Scientist: The target is a bacterial antitoxin of the HicB family. What sort of site does the binder sit on?

Colleague: A strand surface, nearby loops and a helix, rich in acidic side chains with hydrophobic patches among them. The structures and outcomes here all come from computer prediction, with no assay behind them.

Scientist: The target sequence is MEYKGYVGKVEFDDEAGIFHGEVLDTRDVITFQGSSVAELKTAFQESIDDYLAFCKQRGEEPNKPFSGQFVARIPPELHRQVNLAASISGKSLNAWVVEQLQAAVAHIKSMKAAKTTRKGKQKSQRAEKHA

The starting minibinder, our first parent, is HNYSMEERKAVAREFIRIARHQFWPALQELGPEGREIDREFLRAMRLLARIEDAEELIREGERILAELREKVEAALAELRQ

Computed backbone of the complex, before any changes:
Amino acid sequence: MEYKGYVGKVEFDDEAGIFHGEVLDTRDVITFQGSSVAELKTAFQESIDDYLAFCKQRGEEPNKPFSGQFVARIPPELHRQVNLAASISGKSLNAWVVEQLQAAVAHIKSMKAAKTTRKGKQKSQRAEKHA
Amino acid sequence: HNYSMEERKAVAREFIRIARHQFWPALQELGPEGREIDREFLRAMRLLARIEDAEELIREGERILAELREKVEAALAELRQ
Repeated sequence: MEYKGYVGKVEFDDEAGIFHGEVLDTRDVITFQGSSVAELKTAFQESIDDYLAFCKQRGEEPNKPFSGQFVARIPPELHRQVNLAASISGKSLNAWVVEQLQAAVAHIKSMKAAKTTRKGKQKSQRAEKHA
Repeated sequence: HNYSMEERKAVAREFIRIARHQFWPALQELGPEGREIDREFLRAMRLLARIEDAEELIREGERILAELREKVEAALAELRQ
């Protein structure tokens, strides 16, 4: 279910005998409950409205799901270079940027896995040395 | 010791589950007042999930649950007068 850009997921809570709902992809925990589809829809919308009111009352920006959109401010010369690279590759600017971001994220995940392996090996060698 | 964001959310969900198991019938019996009590509880659980320190998060979650119990019991006592 969806409301004001938020997406909710519902699961049955066997122990409590009710449906438990949670808003996806937010840092803040936003939950709702109900025993029917109509009740769940109402509870979902009310929980989002309450969350937004809560954030406004506290002077805080509401946490929103990742839309896949953001604004990046880059140096003008870099902007030109990126636009040229995309054109040479036969791709839209967006498509080219997405590919570079995917590659960068994949590389970071590979480095994180290698760092964890080295950290584990380093601890193992350290323990042997003390033993 | 720090919990990750997903671990903090999981702990908050568990406190909410405990509250549903223990107090959901009472909250329903209390009608509009019960809905207000529950709204305050859920707002506190949102703030709970922002606490990174694992021991502090558990301690605060237990405090919030105890406060919910006290409010539900007080409201039921007034309803029965």

The first mutant swaps binder Arg20 to Phe, Arg46 to Pro and Leu47 to Ile. On the target, Arg20 touches Ile18 and hydrogen-bonds to Gln33, Arg46 pairs with Asp50 and touches Tyr51, and Leu47 meets Phe54 and Arg58. How does it fare?

Colleague: It ranks worse. The Gln33 hydrogen bond, the salt bridge from position 46 and Leu47's contact with Arg58 all go. Proline may also distort the binder's second helix, though no swap is tested alone.

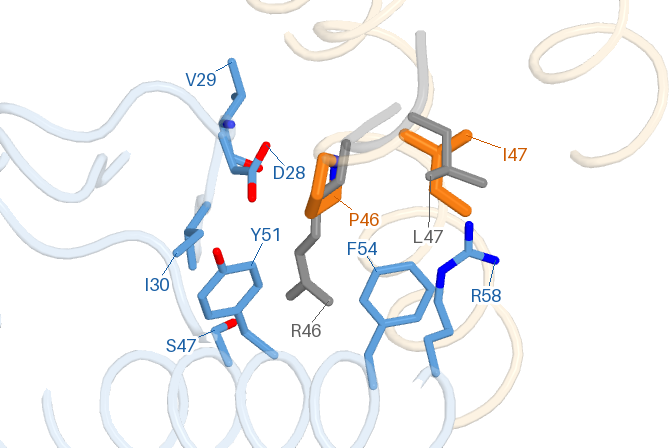
Arg46 to Pro and Leu47 to Ile near target Tyr51, Phe54 and Arg58, with old side chains gray, new ones orange and target residues blue. Only one of the repeated predictions is pictured each time, with dashes for its possible hydrogen bonds; the text counts only contacts that most of the models share.

Scientist: What about Arg13 to Ala, Arg39 to Met and Ala49 to Asp? The arginines form salt bridges with target Glu22 and Asp50 respectively, and Ala49 grazes target Val29.

Colleague: Predicted binding is far weaker, and the mutant cannot be placed reliably. Removing positive charges while adding a negative one probably suits this acidic surface poorly.

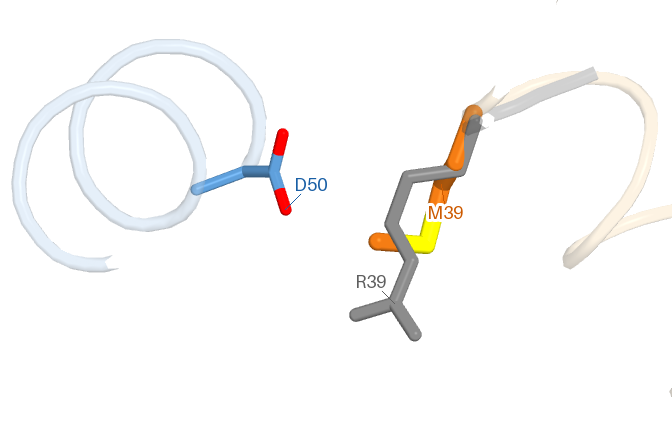
Arg39 to Met, laid onto the parent's pose, beside target Asp50.

Scientist: And Leu42 to Ala alone? The leucine only brushes target Thr31.

Colleague: That is a poorer predicted binder. Ala42 makes no consistent contact, although binder Arg20 gains a hydrogen bond to Thr31. The contacts explain little, but leucine's bulk may support the packing around it.

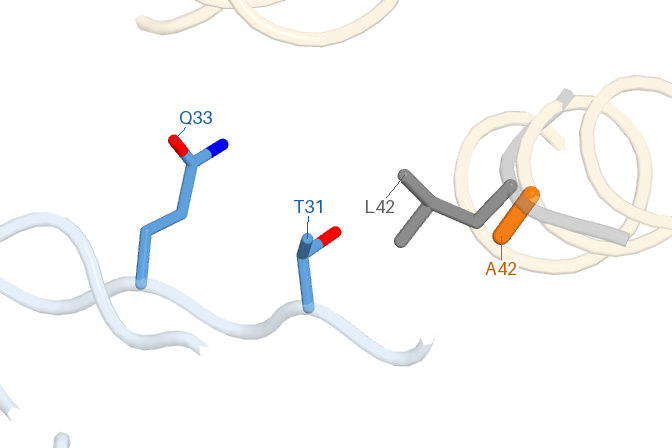
Leu42 to Ala near target Thr31 and Gln33.

Scientist: Next is Asp38 to Leu. The aspartate has no lasting contact with the target.

Colleague: It ranks better and becomes the parent. Leu38 lightly touches target Gln33. Binder Arg20 leaves Gln33 for a salt bridge with target Asp13 and contact with target His20, while binder His21 gains a hydrogen bond to Asp13. Shedding a negative charge near an acidic target may help, as may that rearrangement.

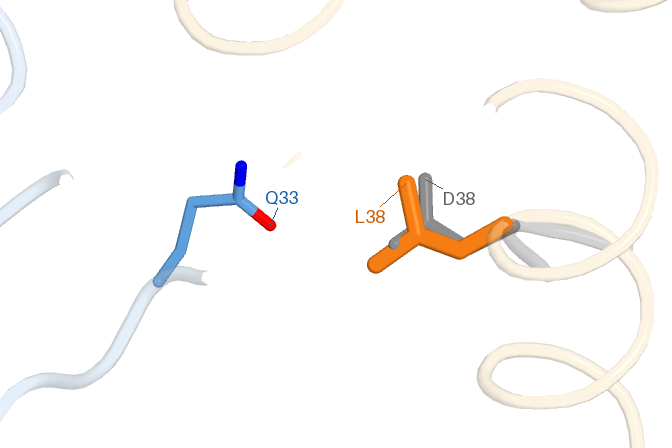
Asp38 to Leu beside target Gln33.

Scientist: Now take His21 to Arg, Trp24 to Tyr and Arg43 to Met. On the target, His21 hydrogen-bonds to Asp13 and touches Glu15 and Ala16, Trp24 lies against Ile18 and Gln33, and Arg43 pairs with Asp50 beside Phe54.

Colleague: This mutant is predicted to bind far worse. Arg21 trades Asp13 for a salt bridge with Glu15, and Tyr24 adds a hydrogen bond to target Glu39. Met43 keeps Phe54 but cannot pair with Asp50, and binder Arg46 loses its bridge there too. The new polar contacts apparently fail to cover those losses.

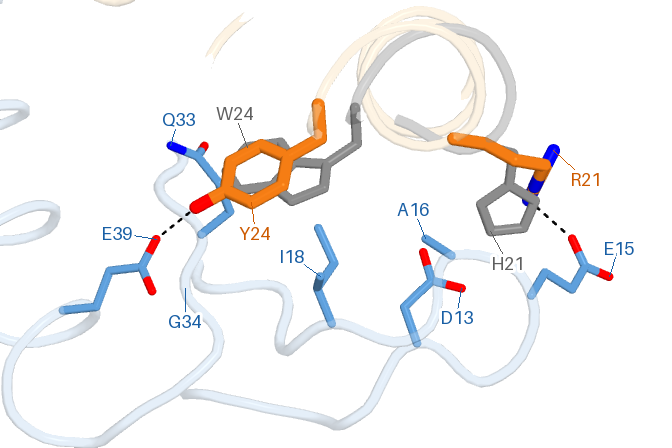
Trp24 to Tyr and His21 to Arg among target Asp13, Glu15, Ile18, Gln33 and Glu39.

Scientist: How about Lys9 to Arg, Arg20 to Gln and Arg43 to Asn? Lys9 hydrogen-bonds to the backbone of target Thr26 and touches Val29, while the arginines pair with target Asp13 and Asp50.

Colleague: It ranks far lower. Arg9 lacks the backbone bond, and neither neutral amide can keep a salt bridge. Gln20 hydrogen-bonds to target His20 and Gln33, and binder Arg17 moves from target Glu15 to Glu11 and Asp13, but that seems too little compensation.

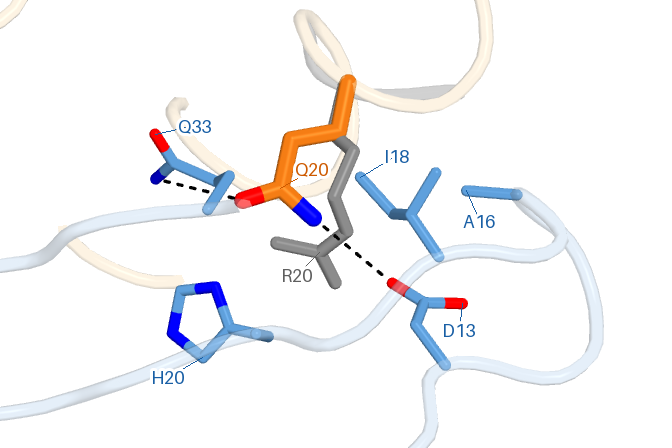
Arg20 to Gln with target Asp13, Ile18, His20 and Gln33.

Scientist: Arg50 pairs with target Asp28 and Glu60, yet sits near the like-charged target Arg58. What does Arg50 to Leu do?

Colleague: Predicted binding is weaker. Leu50 has no persistent partner, so the salt bridges probably outweigh any repulsion from Arg58.

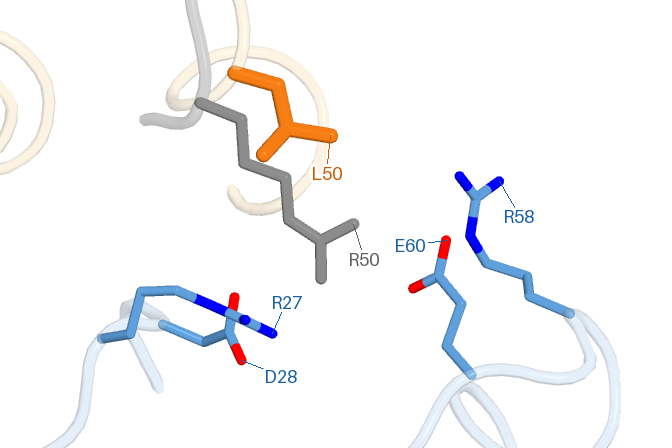
Arg50 to Leu near target Asp28, Arg58 and Glu60.

Scientist: And Arg13 to Lys, where the arginine lies against target Glu22 in a salt bridge?

Colleague: It ranks about the same, so the parent stays. Lysine keeps both contact and bridge, suggesting that either positive side chain serves. Binder Arg50 also loses target Asp28, so that pairing may be dispensable.

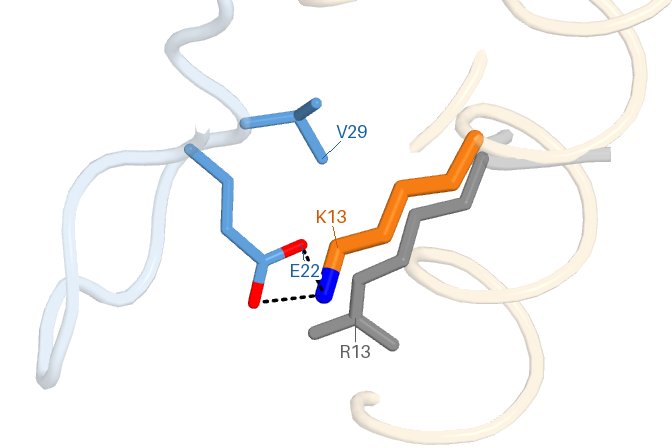
Arg13 to Lys with target Glu22 and Val29.

Scientist: Consider Ala12 to Glu, His21 to Arg and Arg43 to Ile. Ala12 skims target Val29, His21 bonds to target Asp13, and Arg43 meets target Asp50 and Phe54.

Colleague: The mutant ranks lower. Glu12 rests against Val29, and Arg21 again leaves Asp13 to pair with Glu15. Ile43 keeps only Phe54, and binder Arg46 loses Asp50, as in the Met43 mutant. Weaker pairing around Asp50 is a plausible cause, but both mutants also carry Arg21.

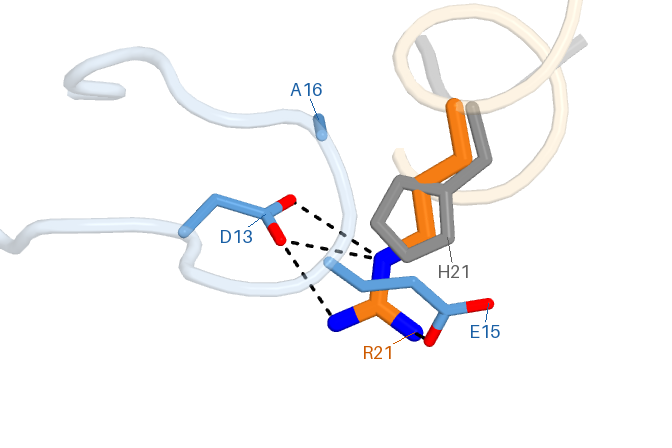
His21 to Arg beside target Asp13, Glu15 and Ala16.

Scientist: What happens with Leu47 to Gly? The leucine sits against target Phe54.

Colleague: Predicted binding is essentially unchanged, and the swap is not kept. Gly47 loses Phe54, as does binder Arg46, which picks up target Ile30. Leucine's contact seems to add little, although glycine generally makes a helix less stable.

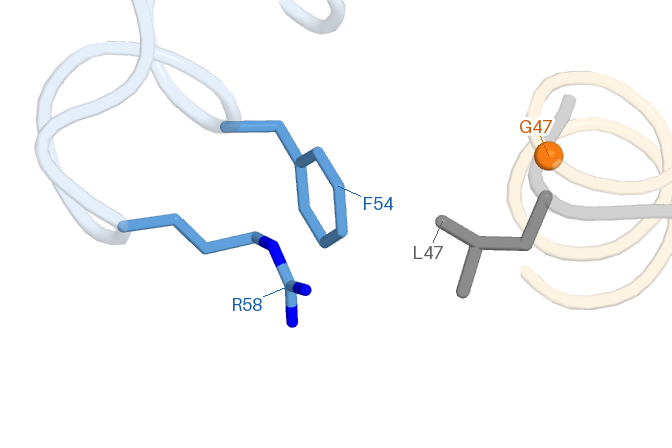
Leu47 to Gly near target Phe54 and Arg58.

Scientist: Next come Met5 to Leu, Arg35 to Lys and Glu40 to Arg. Met5 touches target Arg27, and the other two have no regular partner.

Colleague: This is a better predicted binder, and all three swaps pass into the new parent. Leu5 keeps Arg27, Lys35 forms a salt bridge with target Glu46, and binder Trp24 gains contact with target Gly34. Arg40 stays unengaged but makes the binder more positive. The bridge and the charge could both help, though credit cannot be assigned.

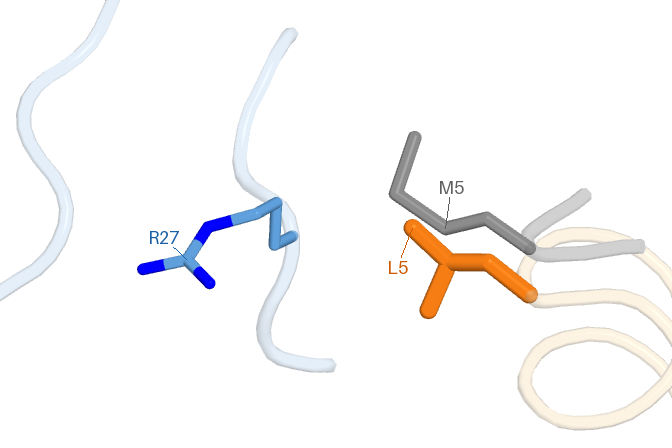
Met5 to Leu beside target Arg27.

Scientist: Then Arg39 to His? The arginine lies along target Asp50 and pairs with it.

Colleague: It is predicted to bind worse. His39 loses Asp50 and only grazes target Glu46, while binder Arg43 loses a hydrogen bond to target Gln57. Histidine is shorter and mostly neutral, so this position likely needs reach and positive charge.

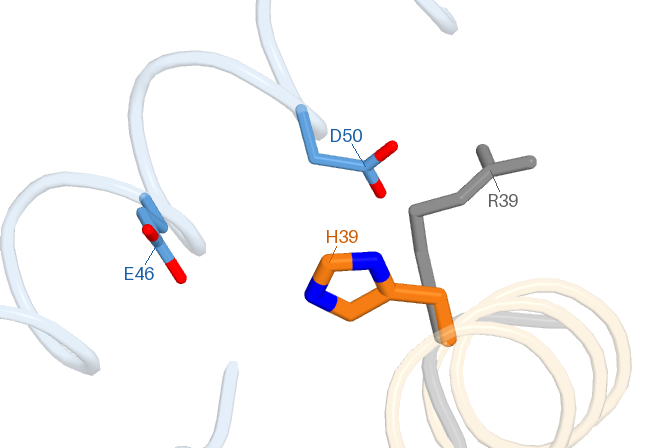
Arg39 to His with target Glu46 and Asp50.

Scientist: What of Lys35 to Leu, Leu42 to Thr and Arg43 to Lys? On the target, Lys35 pairs with Glu46, Leu42 brushes Thr31 and Gln33, and Arg43 engages Asp50, Phe54 and Gln57.

Colleague: It ranks far worse. The Glu46 bridge disappears and Thr42 only skims Thr31. Lys43 keeps the Asp50 bridge but loses Phe54 and Gln57. Arginine's broad, flat tip may offer more than charge here, although the other swaps could account for the drop.

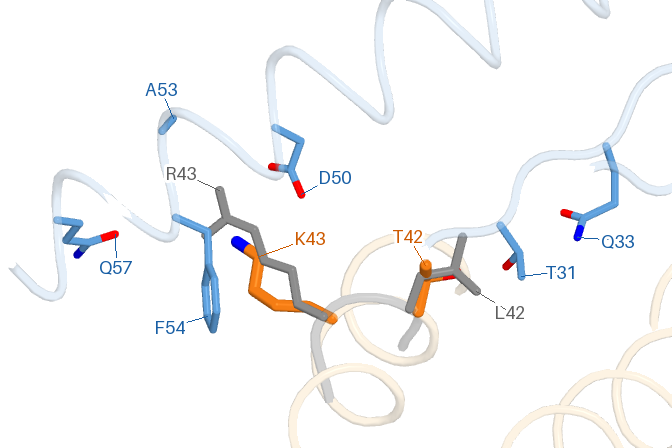
Arg43 to Lys and Leu42 to Thr with target Thr31, Asp50, Phe54 and Gln57.

Scientist: Now Lys9 to Trp, His21 to Tyr and Trp24 to Leu. Lys9 bonds to the target's Thr26 backbone, His21 bonds to its Asp13, and Trp24 covers its Ile18, Gln33 and Gly34.

Colleague: That is a far poorer predicted binder, with no trustworthy placement to read contacts from. Larger rings at 9 and 21 might disrupt the hydrogen bonds, and leucine offers less surface than tryptophan.

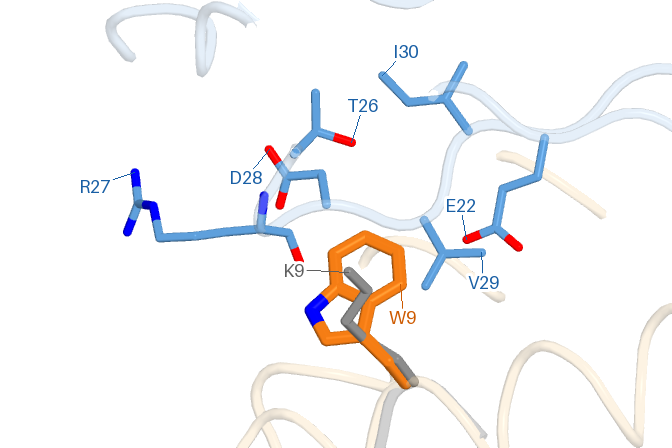
Lys9 to Trp, laid onto the parent's pose, near target Thr26, Arg27 and Val29.

Scientist: And Gln28 to Arg? The glutamine makes slight contact with target Glu39.

Colleague: It ranks level with the parent, which stays. Arg28 pairs with Glu39 and hydrogen-bonds to target Ser35, while binder Trp24 loses target Gly34. The changes may cancel, or a salt bridge at this edge may be worth little.

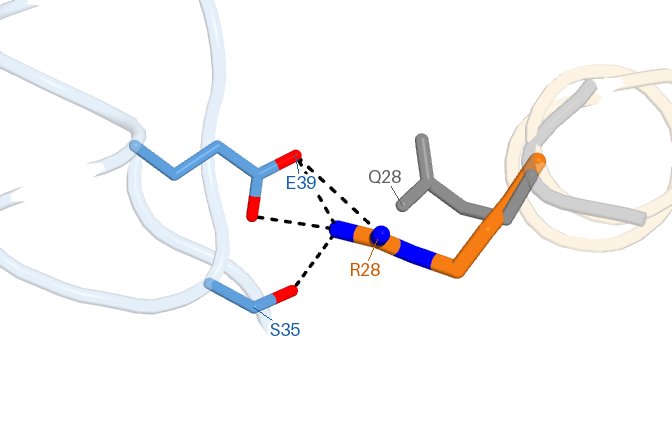
Gln28 to Arg with target Ser35 and Glu39.

Scientist: How about Lys9 to Ile, Ile16 to Val and Trp24 to Tyr? Lys9 holds the target's Thr26 backbone, Ile16 skims its Val29, Thr31 and Gln33, and Trp24 rests on its Ile18, Gln33 and Gly34.

Colleague: Predicted binding is much weaker. Ile9 touches target Arg27 and Val29 but cannot make the backbone bond. Val16 loses Val29, and Tyr24 loses Gly34 while bonding to target Glu39. The missing backbone bond and reduced packing could each contribute.

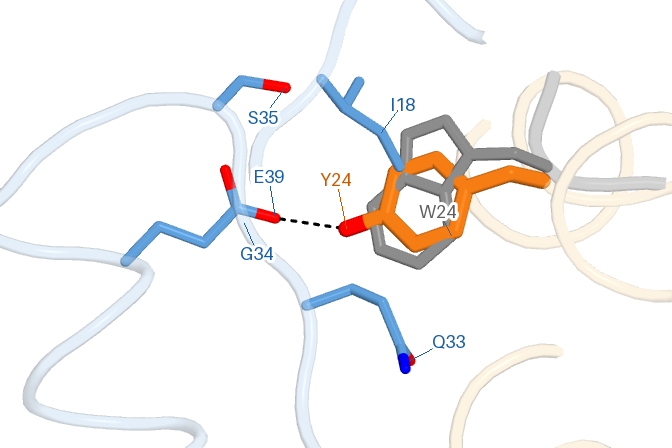
Trp24 to Tyr with target Ile18, Gln33, Gly34 and Glu39.

Scientist: Which design is best overall?

Colleague: The one carrying Met5 to Leu, Arg35 to Lys, Asp38 to Leu and Glu40 to Arg. It ranks far higher than the start, with a confidently predicted interface.

Its sequence is HNYSLEERKAVAREFIRIARHQFWPALQELGPEGKEILRRFLRAMRLLARIEDAEELIREGERILAELREKVEAALAELRQ

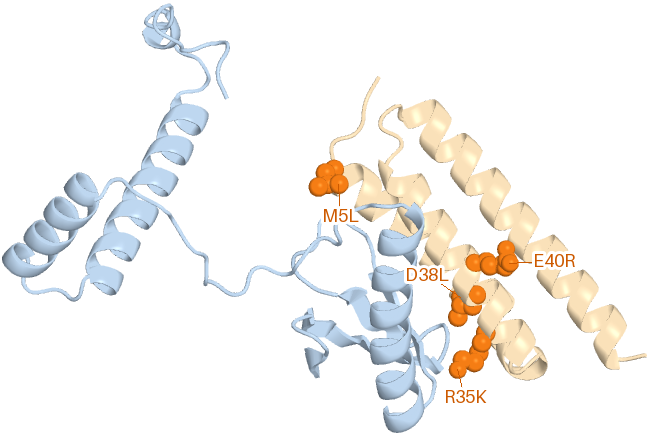
The final complex, with the target pale blue, the binder pale orange and side chains that differ from the start as orange spheres.

Scientist: So what does this target want from a binder?

Colleague: The predictions favor long, positive side chains facing its acids. On the binder's second helix, Arg39, Arg43 and Arg46 surround target Asp50, Arg50 meets target Glu60, and Lys35 reaches target Glu46. Single swaps support the arginines at 39 and 50, and leucine at 38 and 42, while Leu47 looks dispensable.

On the first helix, arginine or lysine at 13 suits target Glu22. The predictions also favor keeping Lys9 for the target's Thr26 backbone, Arg20 and His21 for its Asp13, and Trp24 over its Ile18, though these, like Arg43 and Arg46, change only in combinations. They argue against aspartate at 38, shrinking Leu42, neutralizing the arginines around Asp50 and, less certainly, putting proline in the second helix.